# Side-chain changes in an antibody Fv against UPF0147 protein EU530_00830

Target, UPF0147 protein EU530_00830: MPRKTKKQISEEITETLEQANYLLDQISGDNSVPRNIRRVTGEATEAINNDEESPAVNASNAISLLDDLSQDPNCPLHTRTRIYQILSLLEQIKD

Starting heavy and light chains, each numbered sequentially: VH: QVQLVQSGAEVKKPGASVKVSCKASGYTFTDDNIHWVRQAPGQGLEWMGYINLSISRAKYNEKFRGKATMTSDTSASTAYMELSSLRSDDTAVYYCARAGIGDFALAYWGQGTTVTVSS VL: DIVMTQSPSTLSASVGDRVTITCKASQDISKDLAWYQQKPGKAPKLLISDADKLESGVPSRFSGSGSGTEFTLTISSLQPDDFATYFCQQYFRGPLTFGQGTKLEIK

This is the structural model for those sequences.
């Protein structure tokens, strides 16, 4: 398999973060989701968009927040599924 | 009952700007995103972006980045979209819309605001 | 960007006909697809979400099906009120994209 260039890796990180942002916005903007869960997903959005850290540090911080949410018994099933999708995306982001 | 009521039609000259408003009622304004969709005369629908009102962050279709600016006034339960540097091909009907419960399909739409750009 | 392609672009039919409109996605969008009806001078109206979930207040003659890349909207017995333009839309991934529309005209 051909090696990816630094430009290709950066573009993939950008695309992955864009999809993660989209999915996070779907949770925080869904009034069927409990407010505490929506609030924490908003915090995760802020974490992945932090201009003062690397994408990998941002992803790690967001993963920590979302792991806690995925274990919350009040988290609706459809929301938990989306959290797992976001976690899968963020785990692709490495230094 | 959820309602989105938009500002009235606008006629502008090229180079001007316009700010379209979308006043929400019947729900907690900050609990949902507001999307903006345009439709040029005789054309299909084109998604422009949304504002996530819970965190006051806009996400744009890249086609409209720099052209459109999406903001809100929570105290007025109103979302805004400003279009800058208007050109004749910005002539369209602009809709605001909100998703339904449990999915992201756009269940609630404003009546549309016609923006006409002519010299 | 995910391209949504509708067929046909224009469809002529008579009251009472069964009508089928097809929407193809350029990549797998699971069931994250909506169908809208739009009449001249009016905002789009949501008919179907999640490919096959009928929205409240929409007549039961409307139905949707599909998953992945191919989706259909069916009107089982066409009524005069159903002559309009129909759009599909994916919400699987940003940017959100619409099909180009299908105009349903009276024969």
């Amino acid at each position: 398999m051909p090696r990816k260039t630094k430009k290709q890796i950066s573009e993939e990180i950008t695309e992955t973060l864009e999809q993660a942002n989209y999915l996070l916005d779907q949770i925080s903007g869904d009034n069927s989701v409990p407010r505490n869960i929506r609030r924490v997903t908003g915090e995760a959005t802020e974490a992945i968009n932090n201009d003062e850290e690397s994408p990998a540090v941002n992803a790690s911080n967001a993963i920590s927040l979302l792991d806690d949410l995925s274990q919350d018994p009040n988290c609706p099933l459809h929301t938990r599924t989306r959290i797992y999708q976001i976690l899968s995306l963020l785990e692709q982001i490495k230094d | 009952q959820v309602q989105l009521v938009q500002s009235g039609a606008e006629v502008k000259k090229p180079g001007a700007s316009v700010k379209v408003s979308c006043k929400a009622s019947g729900y907690t304004f900050t609990d949902d995103n507001i999307h903006w969709v345009r439709q040029a005369p005789g054309q299909g629908l084109e998604w422009m972006g949304y504002i996530n009102l819970s965190i006051s962050r806009a996400k744009y279709n890249e086609k409209f980045r720099g052209k459109a600016t999406m903001t809100s006034d929570t105290s007025a339960s109103t979302a805004y979209m400003e279009l800058s540097s208007l050109r004749s091909d910005d002539t369209a009907v602009y809709y605001c819309a909100r998703a339904g419960i449990g999915d992201f399909a756009l269940a609630y739409w404003g009546q549309g605001t016609t923006v006409t750009v002519s010299s | 960007d995910i391209v949504m392609t509708q067929s046909p672009s224009t469809l002529s039919a008579s009251v009472g006909d069964r009508v089928t409109i097809t929407c193809k996605a350029s990549q797998d969008i699971s069931k994250d697809l909506a169908w809208y009806q739009q009449k001249p001078g009016k905002a789009p109206k949501l008919l179907i979400s999640d490919a096959d979930k009928l929205e409240s207040g929409v007549p039961s003659r409307f139905s949707g099906s599909g998953s992945g890349t191919e989706f259909t909207l069916t009107i089982s017995s066409l009524q005069p009120d159903d002559f309009a333009t129909y759009f599909c839309q994916q919400y699987f991934r940003g940017p959100l994209t619409f099909g180009q529309g299908t105009k349903l005209e009276i024969k």

All structures and binding outcomes here are computed, not measured.

## Round 1: Y to V at heavy position 50

Heavy Y50 rests against target Y22 and D25 and hydrogen-bonds to D25. I'd call the change to V a big loser for predicted binding. No reliable pose emerges, but valine has neither ring nor hydroxyl, so it likely gives up both interactions.

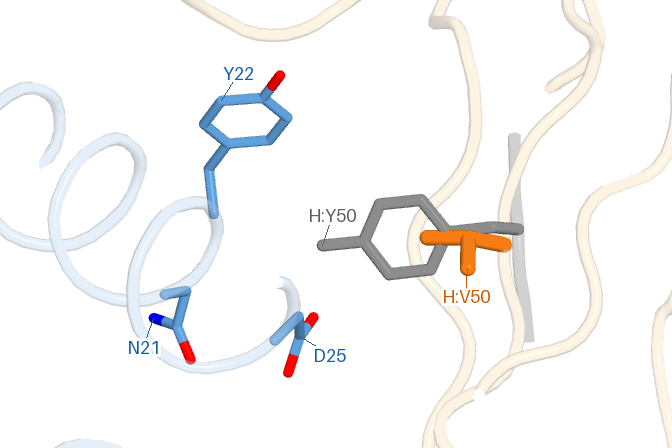
Y (gray) to V (orange) at heavy position 50, with target N21, Y22 and D25 in blue. Only one of the repeated predictions is pictured each time, with dashes for its possible hydrogen bonds; the text goes by what most predictions agree on, which may be fewer bonds.

## Round 2: D to Y at heavy position 32

Heavy D32 hydrogen-bonds to target N31. Changing it to Y probably impairs binding, according to the prediction. The pose is uncertain, though a bulky ring may be unable to reproduce aspartate's short polar link.

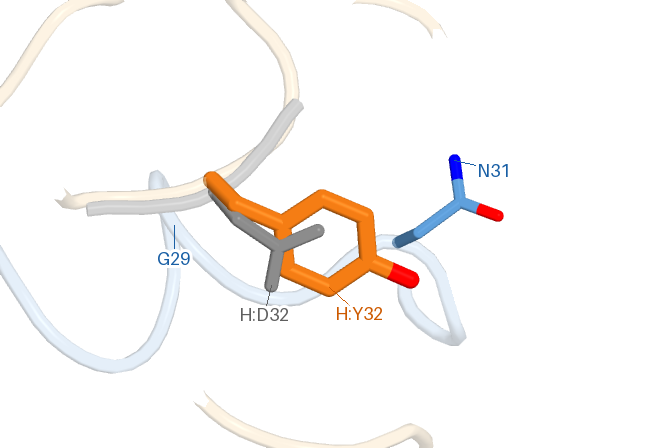
D to Y at heavy position 32, with target G29 and N31.

## Round 3: S to R at heavy position 54

Heavy S54 only grazes target S28. With R in its place, predicted affinity falls sharply. There is no dependable pose to inspect, but arginine may be too long or unfavorably charged here.

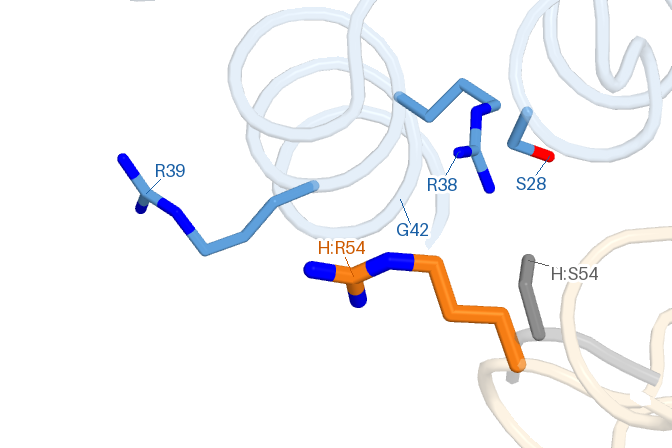
S to R at heavy position 54, with target S28, R38, R39 and G42.

## Round 4: S to K at heavy position 54

The same serine beside target S28 now becomes K. The modelled interface is plausibly far less stable, again without a trustworthy pose. Two long, positive residues faring alike suggests crowding, or repulsion from target R38.

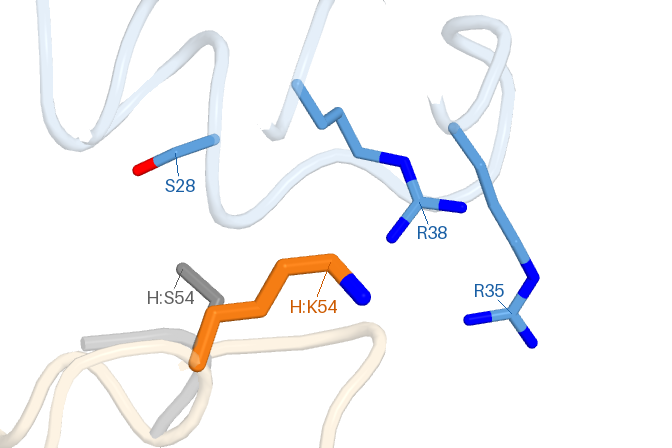
S to K at heavy position 54, laid onto the earlier design's pose, with target S28, R35 and R38.

## Round 5: D to T at heavy position 103

Heavy D103 brushes target R82. Computed scoring places the change to T above the starting design, making this the running best.

Threonine holds no lasting contact itself. Heavy F104 gains packing against target D30 and heavy T28 a hydrogen bond to target R35, while heavy D31 stops packing against target N31. Removing the charge may let the loop settle differently.

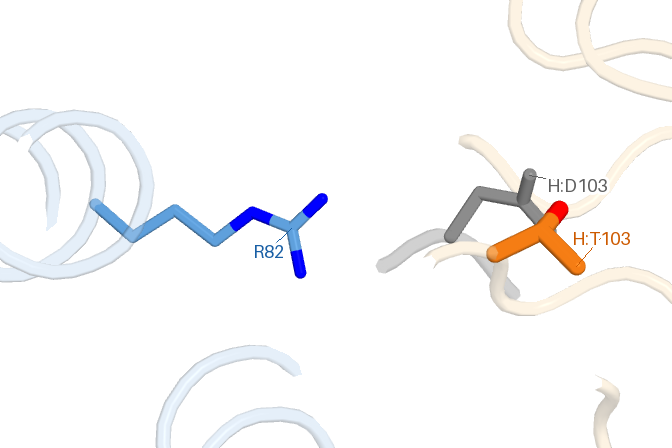
D to T at heavy position 103, with target R82.

## Round 6: T to S at heavy position 103

Heavy T103, without a steady target partner, becomes S. I'd call this neutral for predicted binding, so T stays. Serine also lacks a partner, which suggests that a small, uncharged residue suffices.

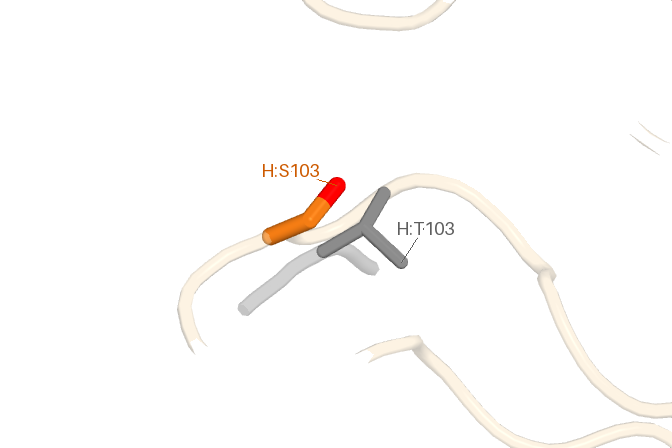
T to S at heavy position 103, with no target residue close enough to draw.

## Round 7: R to S at heavy position 57

Heavy R57 lies against target N49. Changing it to S probably makes no difference to predicted binding, and R stays.

Serine loses that contact, and others go too, including heavy I55 against target T45. New ones, such as a salt bridge from heavy K59 to target D25, may compensate.

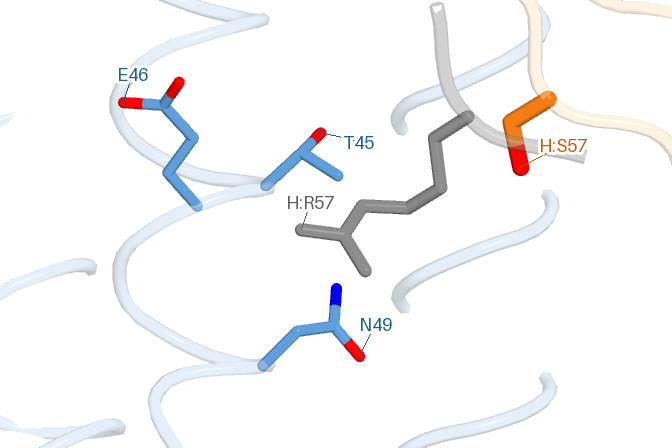
R to S at heavy position 57, with target T45, E46 and N49.

## Round 8: R to N at heavy position 57

The same arginine against target N49 becomes N. Predicted affinity holds steady, leaving the running best unchanged. Asparagine finds no stable partner, and the heavy K59 salt bridge appears again, perhaps offsetting the loss of heavy T28's bond to target R35.

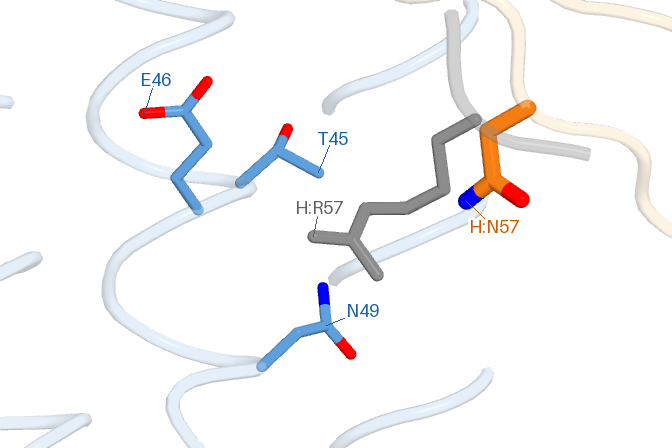
R to N at heavy position 57, with target T45, E46 and N49.

## Round 9: I to D at heavy position 101

Heavy I101 makes only glancing contact with target N31. After the change to D, the modelled interface is plausibly more stable, and D is carried forward.

Aspartate sits against target S32, while hydrogen bonds form from the heavy G102 backbone to target D30 and from heavy N33 to target Q26. A closer fit to this polar loop may outweigh the costs: a like charge near target D30, and lost bonds to target N31 and R35.

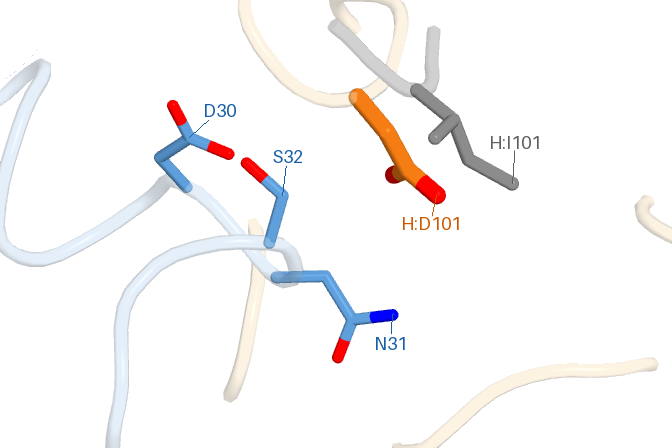
I to D at heavy position 101, with target D30, N31 and S32.

## Round 10: Y to E at light position 91

Light Y91 hydrogen-bonds through its backbone to target Y22. Computed scoring places the change to E far below the running best. The backbone bond survives, but heavy N33 loses its bond to target Q26. The ring may support neighboring residues in a way that flexible, charged glutamate cannot.

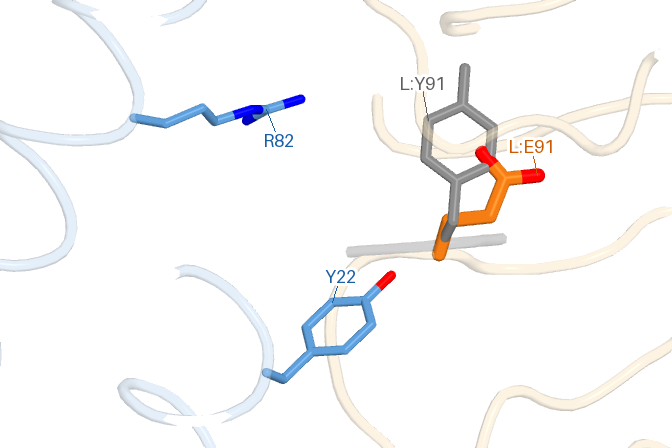
Y to E at light position 91, with target Y22 and R82.

## Round 11: Y to W at light position 91

Light Y91, with its backbone bond to target Y22, now becomes W. I'd call this a loser for predicted binding. That bond persists, but those from heavy N33 to target Q26 and heavy G102 to target S32 disappear. The larger ring seems an imperfect substitute.

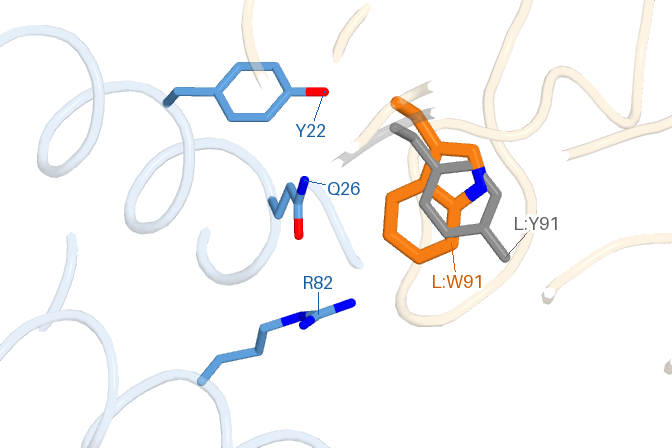
Y to W at light position 91, with target Y22, Q26 and R82.

## Round 12: N to V at heavy position 33

Heavy N33 hydrogen-bonds to target Q26 and the backbone of target D25. The prediction is that V probably improves binding, so it joins the running best.

Valine only skims target D25, Q26 and G29, while heavy H35 takes over the bond to Q26. Burying a polar group costs its bonds to water, so a compact nonpolar residue may do better when a neighbor can supply the hydrogen bond.

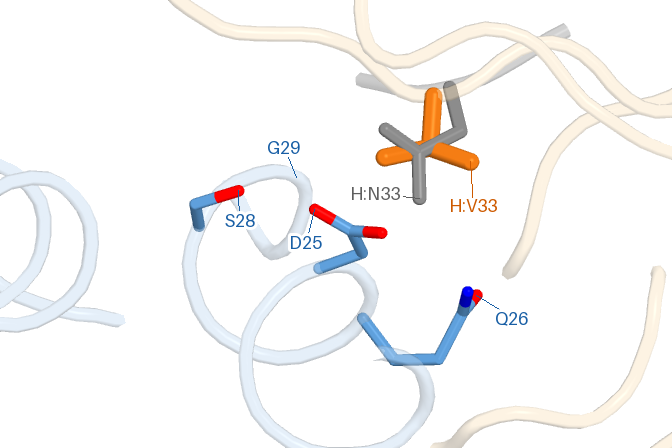
N to V at heavy position 33, with target D25, Q26, S28 and G29.

## Round 13: V to Q at heavy position 33

Heavy V33, lightly touching target D25, Q26 and G29, becomes Q. Predicted affinity falls steeply. Glutamine grazes only D25 and G29, and heavy H35 loses its bond to target Q26. The side chain is likely too long for this space.

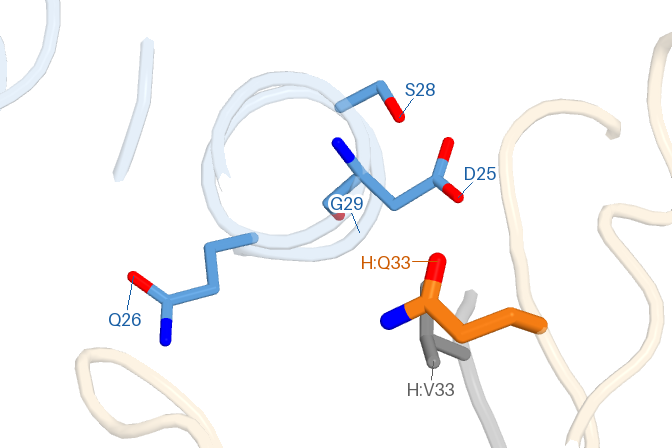
V to Q at heavy position 33, with target D25, Q26, S28 and G29.

## Round 14: Y to V at heavy position 50

In the running best, heavy Y50 still meets target Y22 and hydrogen-bonds to target D25. With V, the modelled interface is plausibly much less stable. As in round 1, no reliable pose emerges, suggesting that the retained changes cannot cover for this tyrosine.

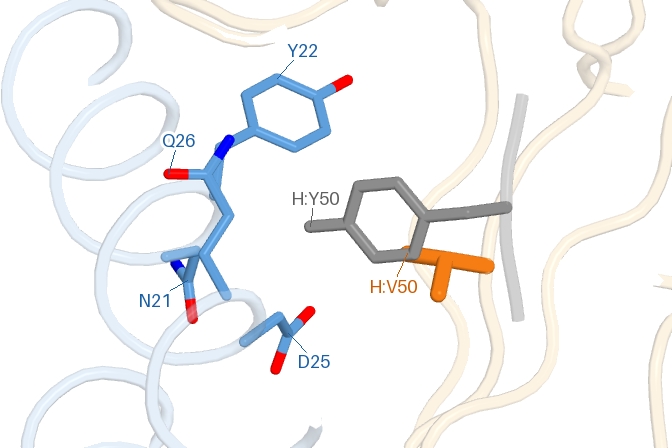
Y to V at heavy position 50, with target N21, Y22, D25 and Q26.

## Round 15: F to Q at heavy position 104

Heavy F104 presses against target Q26 and R82. Computed scoring puts the change to Q far below the running best.

Glutamine contacts Q26 and bonds to its backbone but leaves R82. Bonds from heavy H35 to target Q26 and heavy N52 to target S28 also vanish. The new polar contact apparently cannot replace a broad aromatic face.

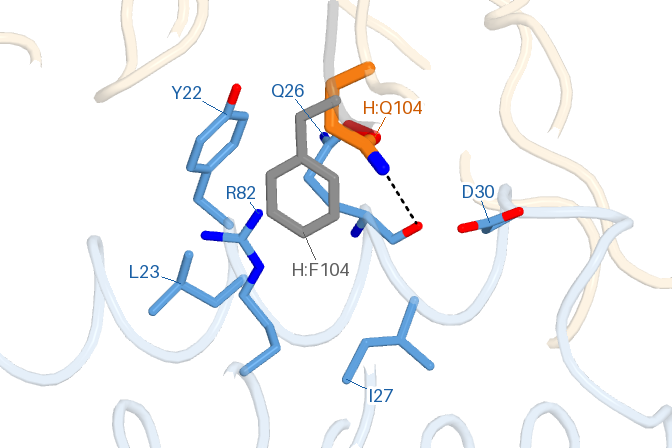
F to Q at heavy position 104, with target Y22, L23, Q26 and R82.

## Round 16: G to A at light position 94

Light G94 just reaches target Q19 and Y22. I'd call the change to A a winner for predicted binding, and it is kept.

Alanine touches them just as lightly, while heavy R98 gains a hydrogen bond to the target G29 backbone. Local contacts don't explain the gain, though alanine may stiffen its loop.

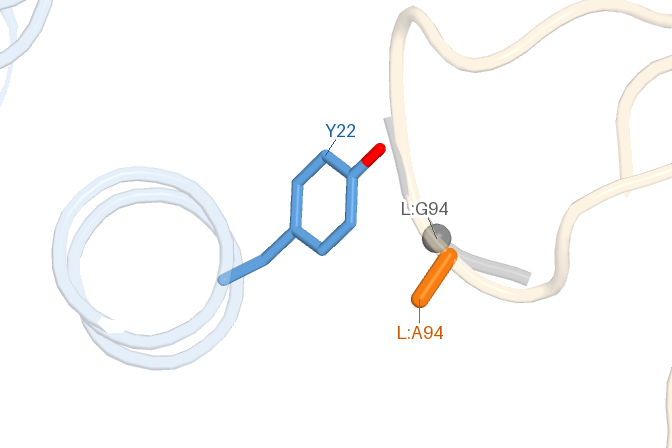
G to A at light position 94, with target Y22.

## Round 17: R to V at heavy position 57

Heavy R57 now only brushes target T45 and N49. Changing it to V probably leaves predicted binding unaltered, so R remains. Like serine and asparagine, valine makes no lasting contact, consistent with a tolerant edge position.

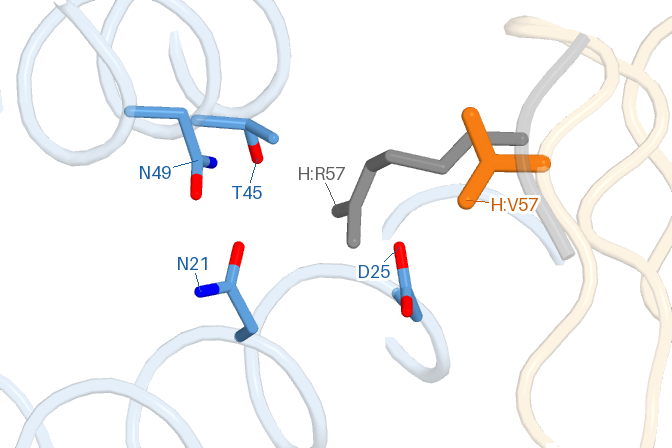
R to V at heavy position 57, with target N21, D25, T45 and N49.

## Round 18: Y to I at light position 91

Light Y91, still bonded through its backbone to target Y22, becomes I. Predicted affinity falls, and Y stays. The backbone bond holds, but heavy H35 releases target Q26. All three replacements cost a heavy-chain bond to Q26, suggesting that tyrosine helps organize that site.

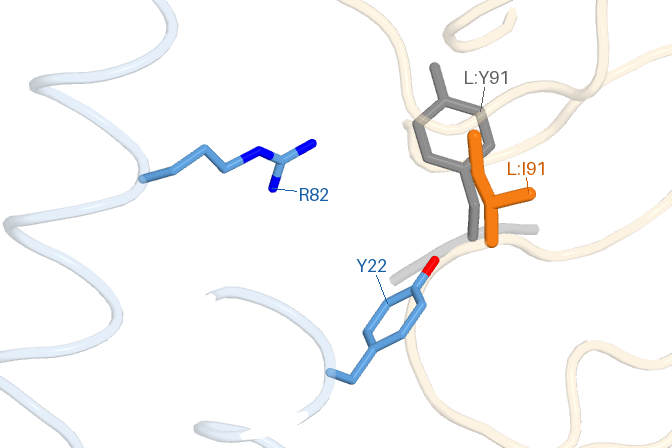
Y to I at light position 91, with target Y22 and R82.

## What this target wants from a binder

The overall best carries N to V at heavy position 33, I to D at heavy 101, D to T at heavy 103 and G to A at light 94. It ranks far above the start in predicted binding, with a confidently modelled interface.

Its sequence: VH: QVQLVQSGAEVKKPGASVKVSCKASGYTFTDDVIHWVRQAPGQGLEWMGYINLSISRAKYNEKFRGKATMTSDTSASTAYMELSSLRSDDTAVYYCARAGDGTFALAYWGQGTTVTVSS VL: DIVMTQSPSTLSASVGDRVTITCKASQDISKDLAWYQQKPGKAPKLLISDADKLESGVPSRFSGSGSGTEFTLTISSLQPDDFATYFCQQYFRAPLTFGQGTKLEIK

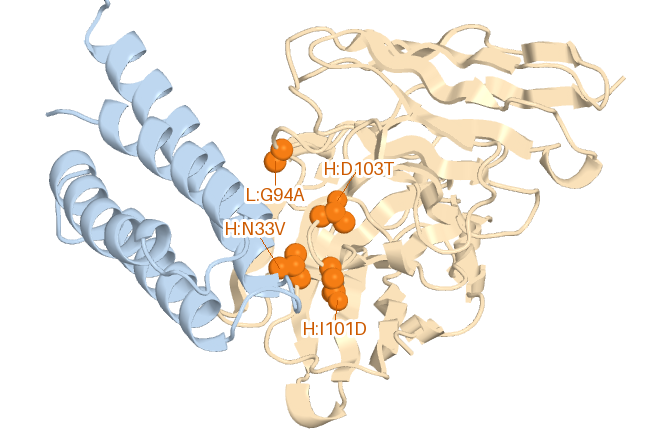
The final complex, with the target pale blue, the binder pale orange and side chains that differ from the start as orange spheres.

The predictions favor aromatic residues against the target helix bearing Y22, D25 and Q26. Heavy Y50 supplies packing and a hydrogen bond, heavy F104 spans target Y22, L23, Q26 and R82, and light Y91 outranks every replacement tried.

Polar contacts surround them. Heavy H35 bonds to target Q26, heavy N52 to target D25 and S28, and heavy D101 and G102 meet the target loop at D30 and S32. Salt bridges join heavy D31 to target R38 and light D32 to target R82.

Compact side chains are favored nearby: V at heavy 33, T or S at heavy 103, and A at light 94. Heavy 57 accepts R, S, N or V. The predictions argue against removing the three aromatic rings, or placing long positive residues at heavy 54, Q at heavy 33 or Y at heavy 32.